# Mutating a minibinder against Cas2

The target was the CRISPR-associated endoribonuclease Cas2 from an unclassified member of candidate division Zixibacteria.

Target sequence: MYYLVSYDIADNKQRGRAAKILDDYGSRVQKSVFEIAGLSDEMWKNCLARLNKYVKLGDEDSIRIYLMCETCRGKVQVIGKGPAPMESPDVIII

Starting binder sequence: NLKELLKRLRKEGKPVTLEEAKEVFNQAKKEGKSDKEAFRLARKALFRLNPPKEALELTKKVLKELIGESKEGKKEMAEMKDIYKDDPIFNQ

The two are predicted to dock like this:
Amino acid sequence: MYYLVSYDIADNKQRGRAAKILDDYGSRVQKSVFEIAGLSDEMWKNCLARLNKYVKLGDEDSIRIYLMCETCRGKVQVIGKGPAPMESPDVIII
Amino acid sequence: NLKELLKRLRKEGKPVTLEEAKEVFNQAKKEGKSDKEAFRLARKALFRLNPPKEALELTKKVLKELIGESKEGKKEMAEMKDIYKDDPIFNQ
Repeated sequence: MYYLVSYDIADNKQRGRAAKILDDYGSRVQKSVFEIAGLSDEMWKNCLARLNKYVKLGDEDSIRIYLMCETCRGKVQVIGKGPAPMESPDVIII
Repeated sequence: NLKELLKRLRKEGKPVTLEEAKEVFNQAKKEGKSDKEAFRLARKALFRLNPPKEALELTKKVLKELIGESKEGKKEMAEMKDIYKDDPIFNQ
């Protein structure tokens, strides 16, 4: 239950809506990339429903969702001074 | 501490109450987090464990009661109103 969500949305309003919705459930780790982990299936479905309803995607826009195992997440490397990857569900809210 | 509080709420799995969301905010502030970050933590606890309508209502209450009419509070309220206006979950 660990998701990496990356979006490429041209319209500023729609991009802001995507970011705001994702920020309710996860943490921004890059400008257009969020990490979401430790979310119940019900609350994940709520997140997806909000993205589908509020974010109007143009012809070249997309939201990509990658499922990642817990072990693989723990091996993510960061080059530079950006935020560290989420380590576990208990840490994600912080 | 904040981490133990968040772990308890997650393990219980029950909807987060207004008092519990305020506790998250206050504990984050006690541990040195800004108003903005403390609010984000309380909001996440609410949305991750509550149905969306209840989460939004309680988030507004936390914002009004603990941050009030500050510049940050007005900005957050405006952003929530924008989502609420167009969110079919909230327009039923």

Every structure and outcome here came from computational prediction, not from an assay.

## Trial 1: Lys44His and Ile83Tyr

Binder Lys44, in helix 3, touched target Asp23 and Ile93 and hydrogen-bonded to the Gly26 backbone. Binder Ile83, in helix 5, rested against target Lys20. According to the prediction, the mutations left the binder about as good at holding the target, so the starting sequence remained the working design. His44 kept the backbone bond and Tyr83 still met Lys20, which may explain the tolerance.

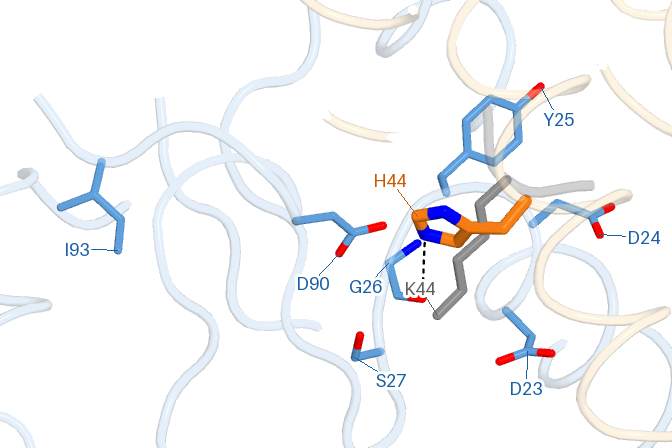
Lys44His near target Asp23, Tyr25 and Gly26, with the old side chain gray, the new one orange and target residues blue. Throughout, dashed lines are the polar contacts of just the one model drawn; some don't hold up in repeat predictions, and the text doesn't count them.

## Trial 2: Pro52Thr and Glu76Tyr

Binder Pro52, in helix 4, lay against target Asn46, while Glu76, in helix 5, grazed target Lys20. The mutant was predicted to bind far more loosely and was dropped. It had no reliable placement on the target, so contacts could not explain the loss.

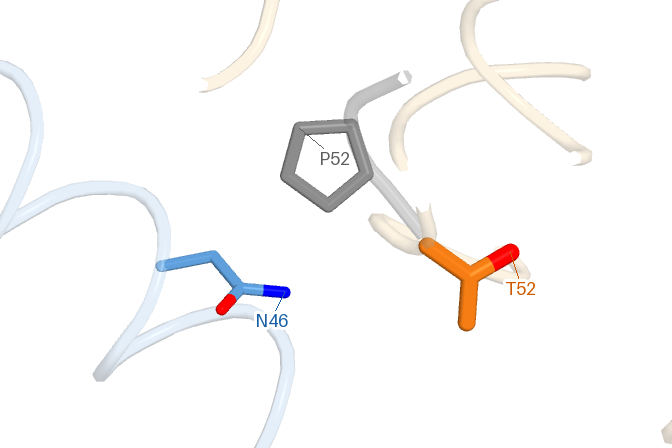
Pro52Thr beside target Asn46, with the variant overlaid on the earlier design's pose.

## Trial 3: Arg48Glu, Asp86Asn and Asp87Asn

Arg48, in binder helix 3, hydrogen-bonded to the target backbone at Tyr25, Ala37 and Gly38. The binder's loop residues Asp86 and Asp87 formed salt bridges with target Arg17 and Arg50. Against the working design, the computed result was far worse, with no dependable pose. Glutamate cannot donate hydrogen bonds as arginine does, and asparagine cannot form salt bridges, so either change could have contributed.

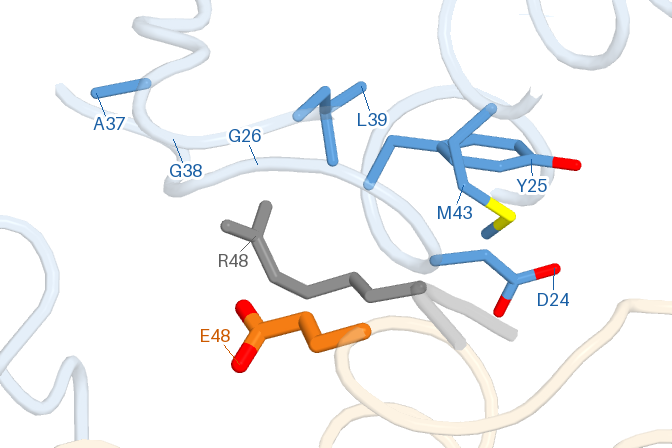
Arg48Glu near target Tyr25, Ala37 and Gly38.

## Trial 4: Arg48Trp and Asp87Leu

Besides their polar bonds, binder Arg48 touched target Tyr25, Leu39 and Ile93, and binder Asp87 touched target Tyr54. Computationally, this variant bound comparably to the working design, which stayed in place. Trp48 kept the Leu39 contact without the backbone bonds, and Leu87 only brushed Tyr54. New bonds from binder Asp82 to target Lys13 and Arg17 may have compensated.

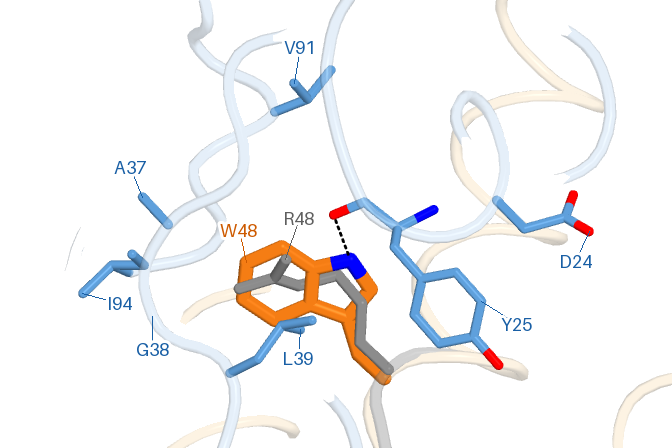
Arg48Trp near target Tyr25 and Leu39.

## Trial 5: Arg43Tyr and Glu79His

Binder Arg43, in helix 3, formed salt bridges with target Asp23 and Asp24, and Glu79, in helix 5, formed one with target Lys20. The prediction made the mutant far worse at holding the target. No trustworthy pose emerged, plausibly because both mutations removed a complementary charge.

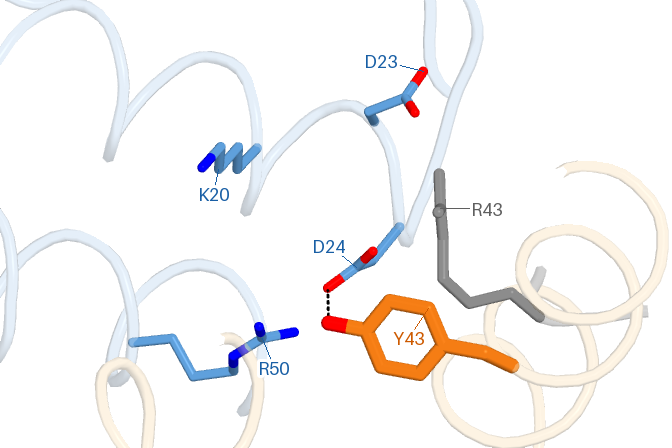
Arg43Tyr near target Lys20, Asp23 and Asp24.

## Trial 6: Leu49Asn, Lys60Leu and Glu72Asp

Leu49, in binder helix 3, grazed target Met43, while Lys60 in helix 4 and Glu72 in helix 5 had no lasting target contact. The sequence containing these mutations was predicted to bind more tightly and became the working design. The three positions stayed peripheral. Binder Pro52 gained a contact with target Arg50 and binder Lys7 lost one with target Asp90, which did little to explain the improvement.

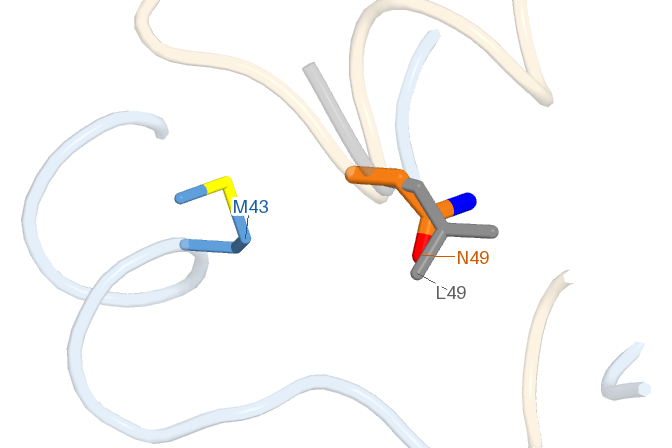
Leu49Asn beside target Met43.

## Trial 7: Phe47Leu and Ile83His

Phe47, in binder helix 3, sat against target Asp24, Tyr25 and Arg50, and binder Ile83 against target Lys20. The modelled comparison put this variant far below the working design, without a credible pose. Leucine may have been a poor substitute for the broad aromatic face, although His83 could have shared the blame.

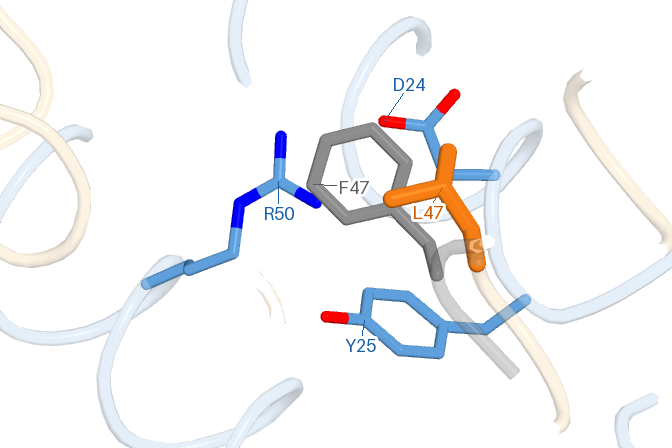
Phe47Leu among target Asp24, Tyr25 and Arg50.

## Trial 8: Arg10Ile, Arg48Met and Asn50Tyr

Arg10, in binder helix 1, touched target Gly38 and Ile94. Binder Arg48 bonded to the target backbone, and the binder's loop residue Asn50 brushed target Met43 and Asn46. Computed binding was much less favorable than for the working design, and the pose was uncertain. Methionine cannot reproduce arginine's hydrogen bonds, but Trp48 had been tolerated without them, so that was probably not the whole cause.

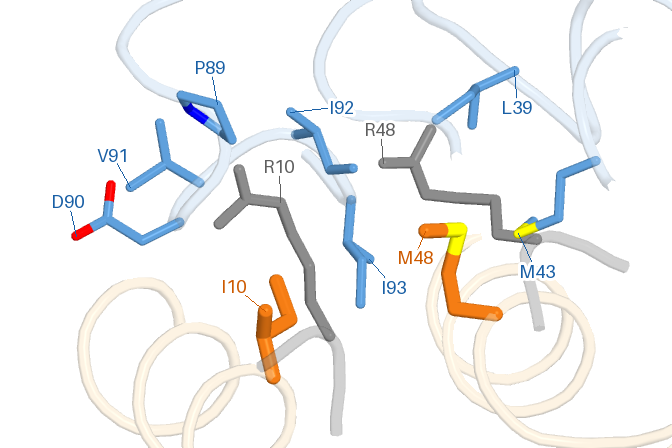
Arg48Met and Arg10Ile with target Leu39, Met43 and Pro89 through Ile93.

## Trial 9: Arg10Tyr, Leu41Ile and Phe47Leu

Binder Arg10 met target Gly38 and Ile94, binder Phe47 covered target Asp24, Tyr25 and Arg50, and Leu41, in helix 3, had no stable target partner. By the prediction, the mutations greatly weakened the binder's hold. Tyr10 and Ile41 reached target Ile92 and Ile94, but Leu47 kept only Asp24, and binder Arg48 lost its bonds to target Tyr25 and Ala37. The phenyl ring may have helped seat its neighbor.

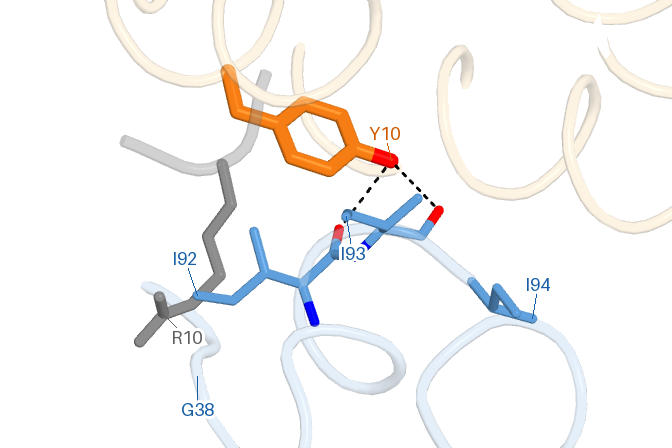
Arg10Tyr near target Gly38, Ile92 and Ile94.

## Trial 10: Lys7Glu, Glu65Lys and Tyr84Phe

Binder Lys7, in helix 1, grazed target Ile94, and Glu65, in helix 4, had no consistent contact. Tyr84, in binder helix 5, hydrogen-bonded to target Asp24 and Arg50 and leaned on Tyr54. This sequence was predicted to bind more loosely. Phe84 touched Arg50 and Tyr54 but made neither hydrogen bond, so the missing hydroxyl was a likely cause, though it was not tested alone.

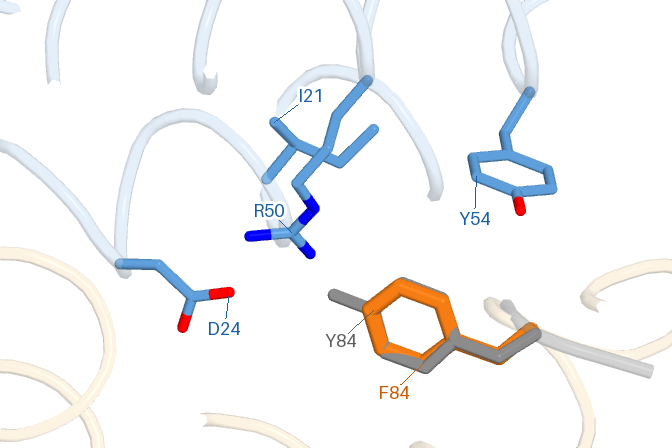
Tyr84Phe near target Asp24, Arg50 and Tyr54.

## Trial 11: Arg10Asn, Arg43Tyr and Lys85Glu

Binder Arg10 touched target Gly38 and Ile94, and binder Arg43 paired with target Asp23 and Asp24. Lys85, in a binder loop, sat near the like charges of target Lys13 and Arg17. Relative to the working design, the prediction was far worse and gave no reliable pose. Any relief of repulsion by Glu85 was apparently outweighed, perhaps by losing the arginines.

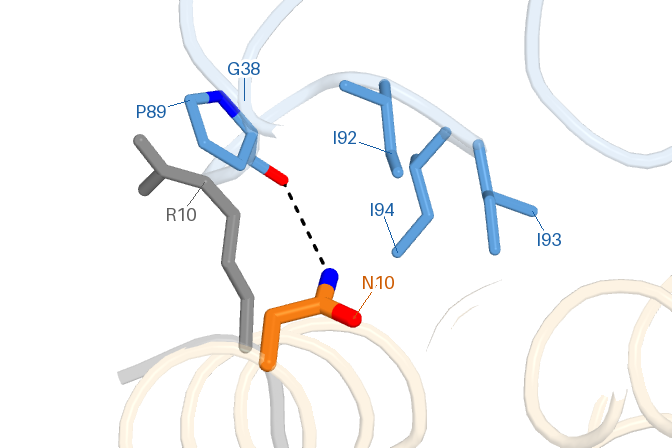
Arg10Asn near target Gly38, Pro89 and Ile94.

## Trial 12: Lys3Leu and Lys44Asn

Lys3, in binder helix 1, had no persistent target contact. Binder Lys44 formed a salt bridge with target Asp23 and bonded to the backbone of Asp23 and Gly26. Computationally, this variant bound more favorably and became the working design. Asn44 preserved both backbone bonds, Leu3 brushed target Ile92, and binder Leu2 reached target Ile94. A more hydrophobic helix 1 may have suited the target's isoleucine-rich tail.

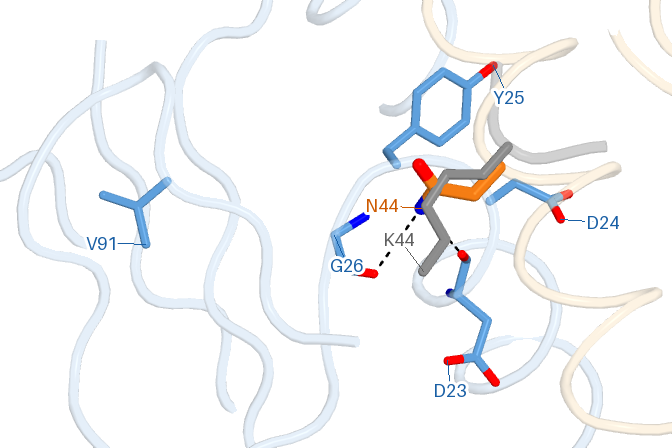
Lys44Asn near target Asp23, Asp24 and Gly26.

## Trial 13: Arg10Tyr, Leu41Met and Phe47Leu

Binder Arg10 and Leu41 now touched target Ile92 and Ile94 respectively, while binder Phe47 still met target Asp24, Tyr25 and Arg50. The mutations were predicted to make the binder far worse at holding the target, and its placement was unresolved. Every variant containing Leu47 had fared badly, suggesting a need for the ring, although other mutations always accompanied it.

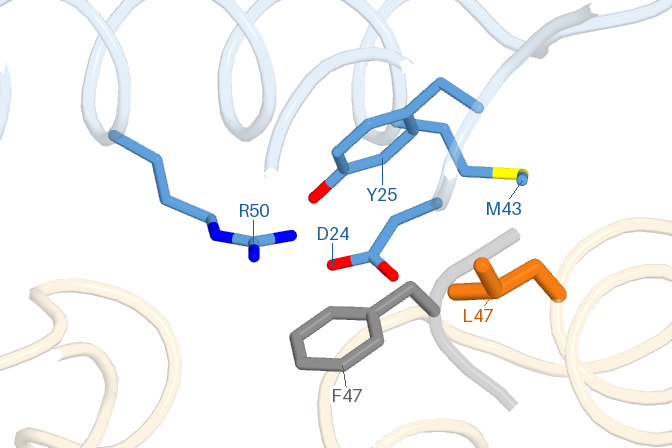
Phe47Leu with target Asp24, Tyr25, Met43 and Arg50.

## Trial 14: Lys7Glu, Asn44Lys and Glu79Asp

Binder Lys7 grazed target Asp90 and Ile92, binder Asn44 bonded to the target backbone at Asp23 and Gly26, and binder Glu79 paired with target Lys20. The new sequence was predicted to bind more tightly and became the working design.

Lys44 regained its Asp23 salt bridge, and Asp79 kept the one to Lys20. Glu7 lay near the like charge of Asp90, yet binder Leu3 and Leu6 both gained contact with that residue. The restored lysine may have worked well with this rearranged packing, but no mutation could be credited alone.

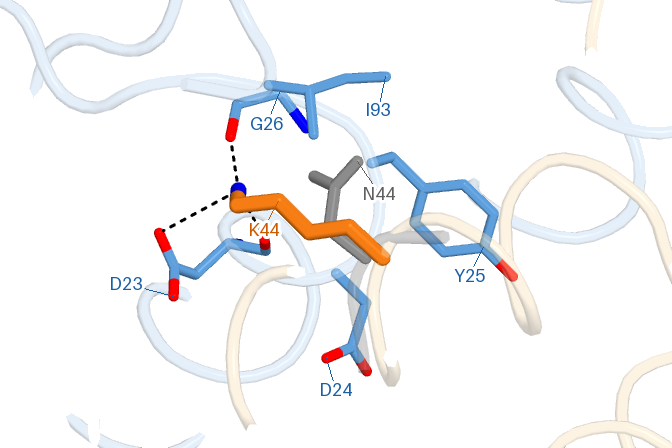
Asn44Lys near target Asp23, Gly26 and Ile93.

## Trial 15: Arg10Glu, Asp82Glu and Tyr84Trp

Binder Arg10 now formed a salt bridge with target Asp90, and Asp82, in helix 5, paired with target Lys13 and Arg17. Binder Tyr84 bonded to target Arg50 and touched Tyr54. Set against the working design, the variant was computed to be worse. Neither glutamate kept the salt bridges, and Trp84 touched Arg50 without a hydrogen bond. Charge at position 10 and side-chain geometry at 82 and 84 could all have mattered.

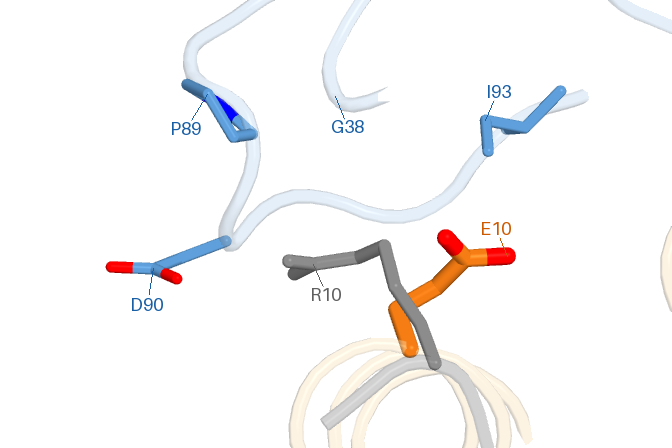
Arg10Glu near target Gly38, Pro89 and Asp90.

## Trial 16: Glu7Asp and Arg40Pro

Binder Glu7 lay near target Asp90, and Arg40, in helix 3, formed a salt bridge with target Asp23. Modelled binding compared unfavorably with the working design. Pro40 made no lasting contact, and binder Leu3 and Leu6 lost some packing on the target's tail. Proline removed a positive charge and, lacking a backbone NH, may also have disturbed the helix.

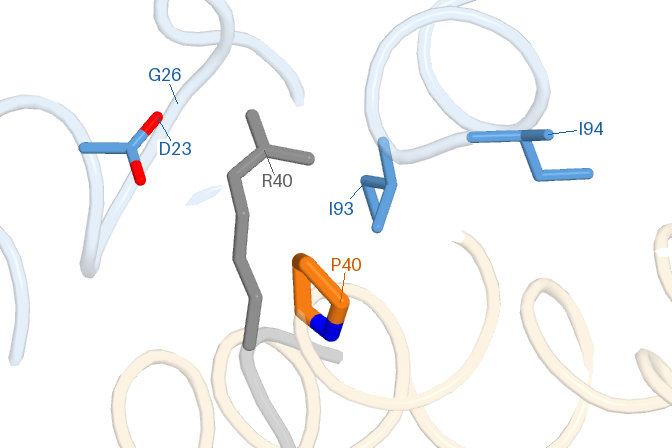
Arg40Pro near target Asp23 and Gly26.

## Trial 17: Glu7Val, Arg40Gln and Tyr84Lys

Binder Glu7 neighbored target Asp90, binder Arg40 paired with target Asp23, and binder Tyr84 engaged target Arg50 and Tyr54. According to the prediction, the mutant held the target far less well. The pose shifted, Val7 grazed target Ile92, and neither Gln40 nor Lys84 kept a partner. Neutral glutamine could not replace the salt bridge, and lysine was probably unwelcome beside Arg50.

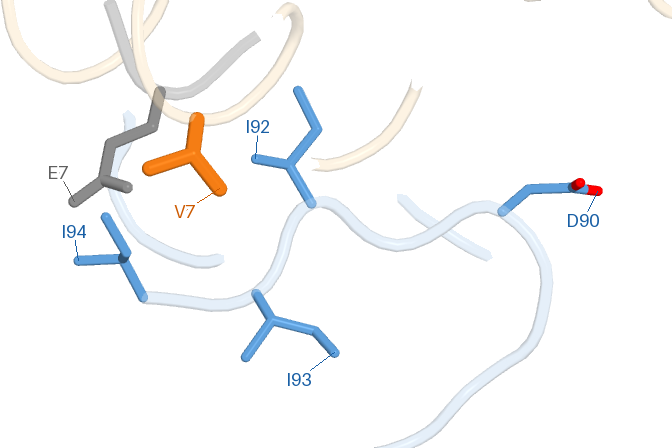
Glu7Val near target Asp90 and Ile92.

## Trial 18: Arg48Lys and Asp87Ala

Binder Arg48 bonded to the target backbone at Tyr25 and Ala37, while binder Asp87 only brushed target Tyr54. This sequence was predicted to bind much more loosely. Lys48 kept the Ala37 bond but lost the Tyr25 bond and a contact with target Ile93, and Ala87 had no regular partner. Since tryptophan had been tolerated earlier, a large, flat group may have mattered more than charge at position 48.

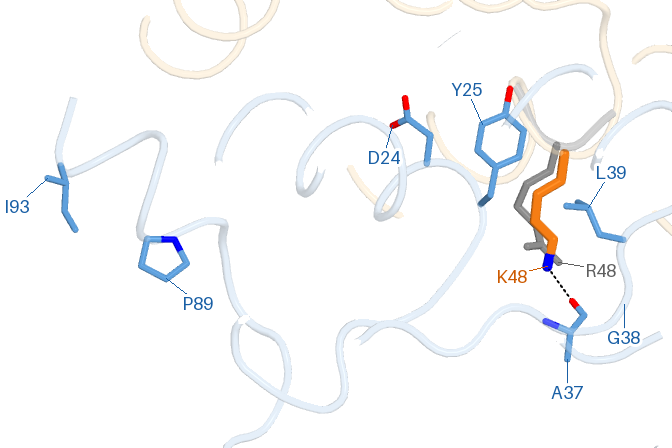
Arg48Lys near target Tyr25, Ala37, Leu39 and Ile93.

## Trial 19: Glu7Asp and Tyr84Val

Binder Glu7 sat near target Asp90, and binder Tyr84 bonded to target Arg50 while resting on Tyr54. The computed outcome was far worse than the working design. Asp7 remained near the like charge, whereas Val84 lost both contacts, probably because valine lacks tyrosine's reach and hydroxyl. Binder Leu3 and Leu6 also lost some packing.

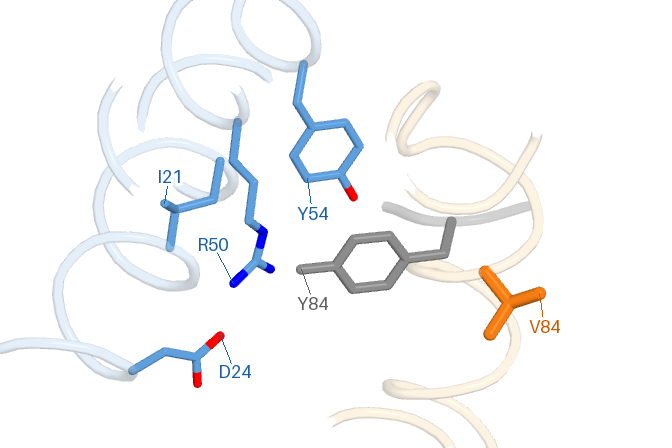
Tyr84Val near target Asp24, Arg50 and Tyr54.

## The final design and what the target wanted

The best design came from trial 14 and was predicted to bind far better than the start. It carried Lys3Leu, Lys7Glu, Leu49Asn, Lys60Leu, Glu72Asp and Glu79Asp, with position 44 back at lysine.

Final binder sequence: NLLELLERLRKEGKPVTLEEAKEVFNQAKKEGKSDKEAFRLARKALFRNNPPKEALELTLKVLKELIGESKDGKKEMADMKDIYKDDPIFNQ

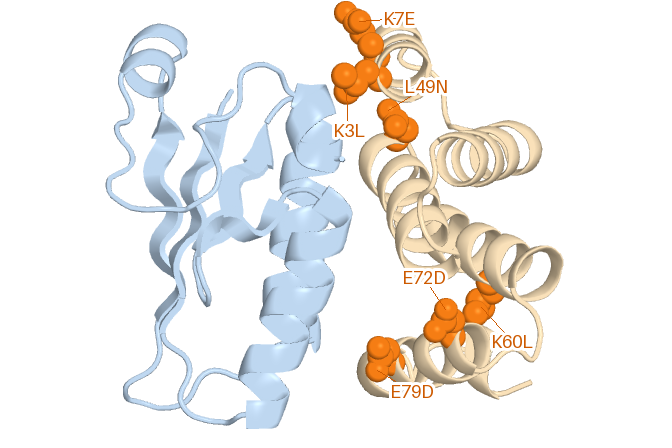
The final complex, with the target pale blue, the binder pale orange and side chains that differ from the start as orange spheres.

Because mutations always came in groups, the preferences of single positions remained inferences. In binder helix 3, the predictions favored Arg40 and Arg43 facing the acidic patch of target Asp23 and Asp24, and a hydrogen-bond donor at 44, where lysine, asparagine and histidine all reached the target's Gly26 backbone. They also favored aromatic Phe47 and the large, flat-ended Arg48 against target Tyr25.

In binder helix 5, they favored acidic residues at 79 and 82 opposite target Lys20, Lys13 and Arg17, with aspartate preferred at 82. Binder Tyr84 offered a ring to target Tyr54 and a hydroxyl to target Arg50. In helix 1, they favored Leu3 and Leu6 along the target's hydrophobic tail, with Arg10 paired to target Asp90.

The predictions argued against replacing the binder's arginines at 10, 40 or 43, shrinking Phe47, substituting Tyr84, placing glutamate, methionine or lysine at 48, or putting proline at 40. Even conservative substitutions at these positions appeared in designs with weaker predicted binding, whereas the gains came in designs that left these side chains intact and changed their surroundings.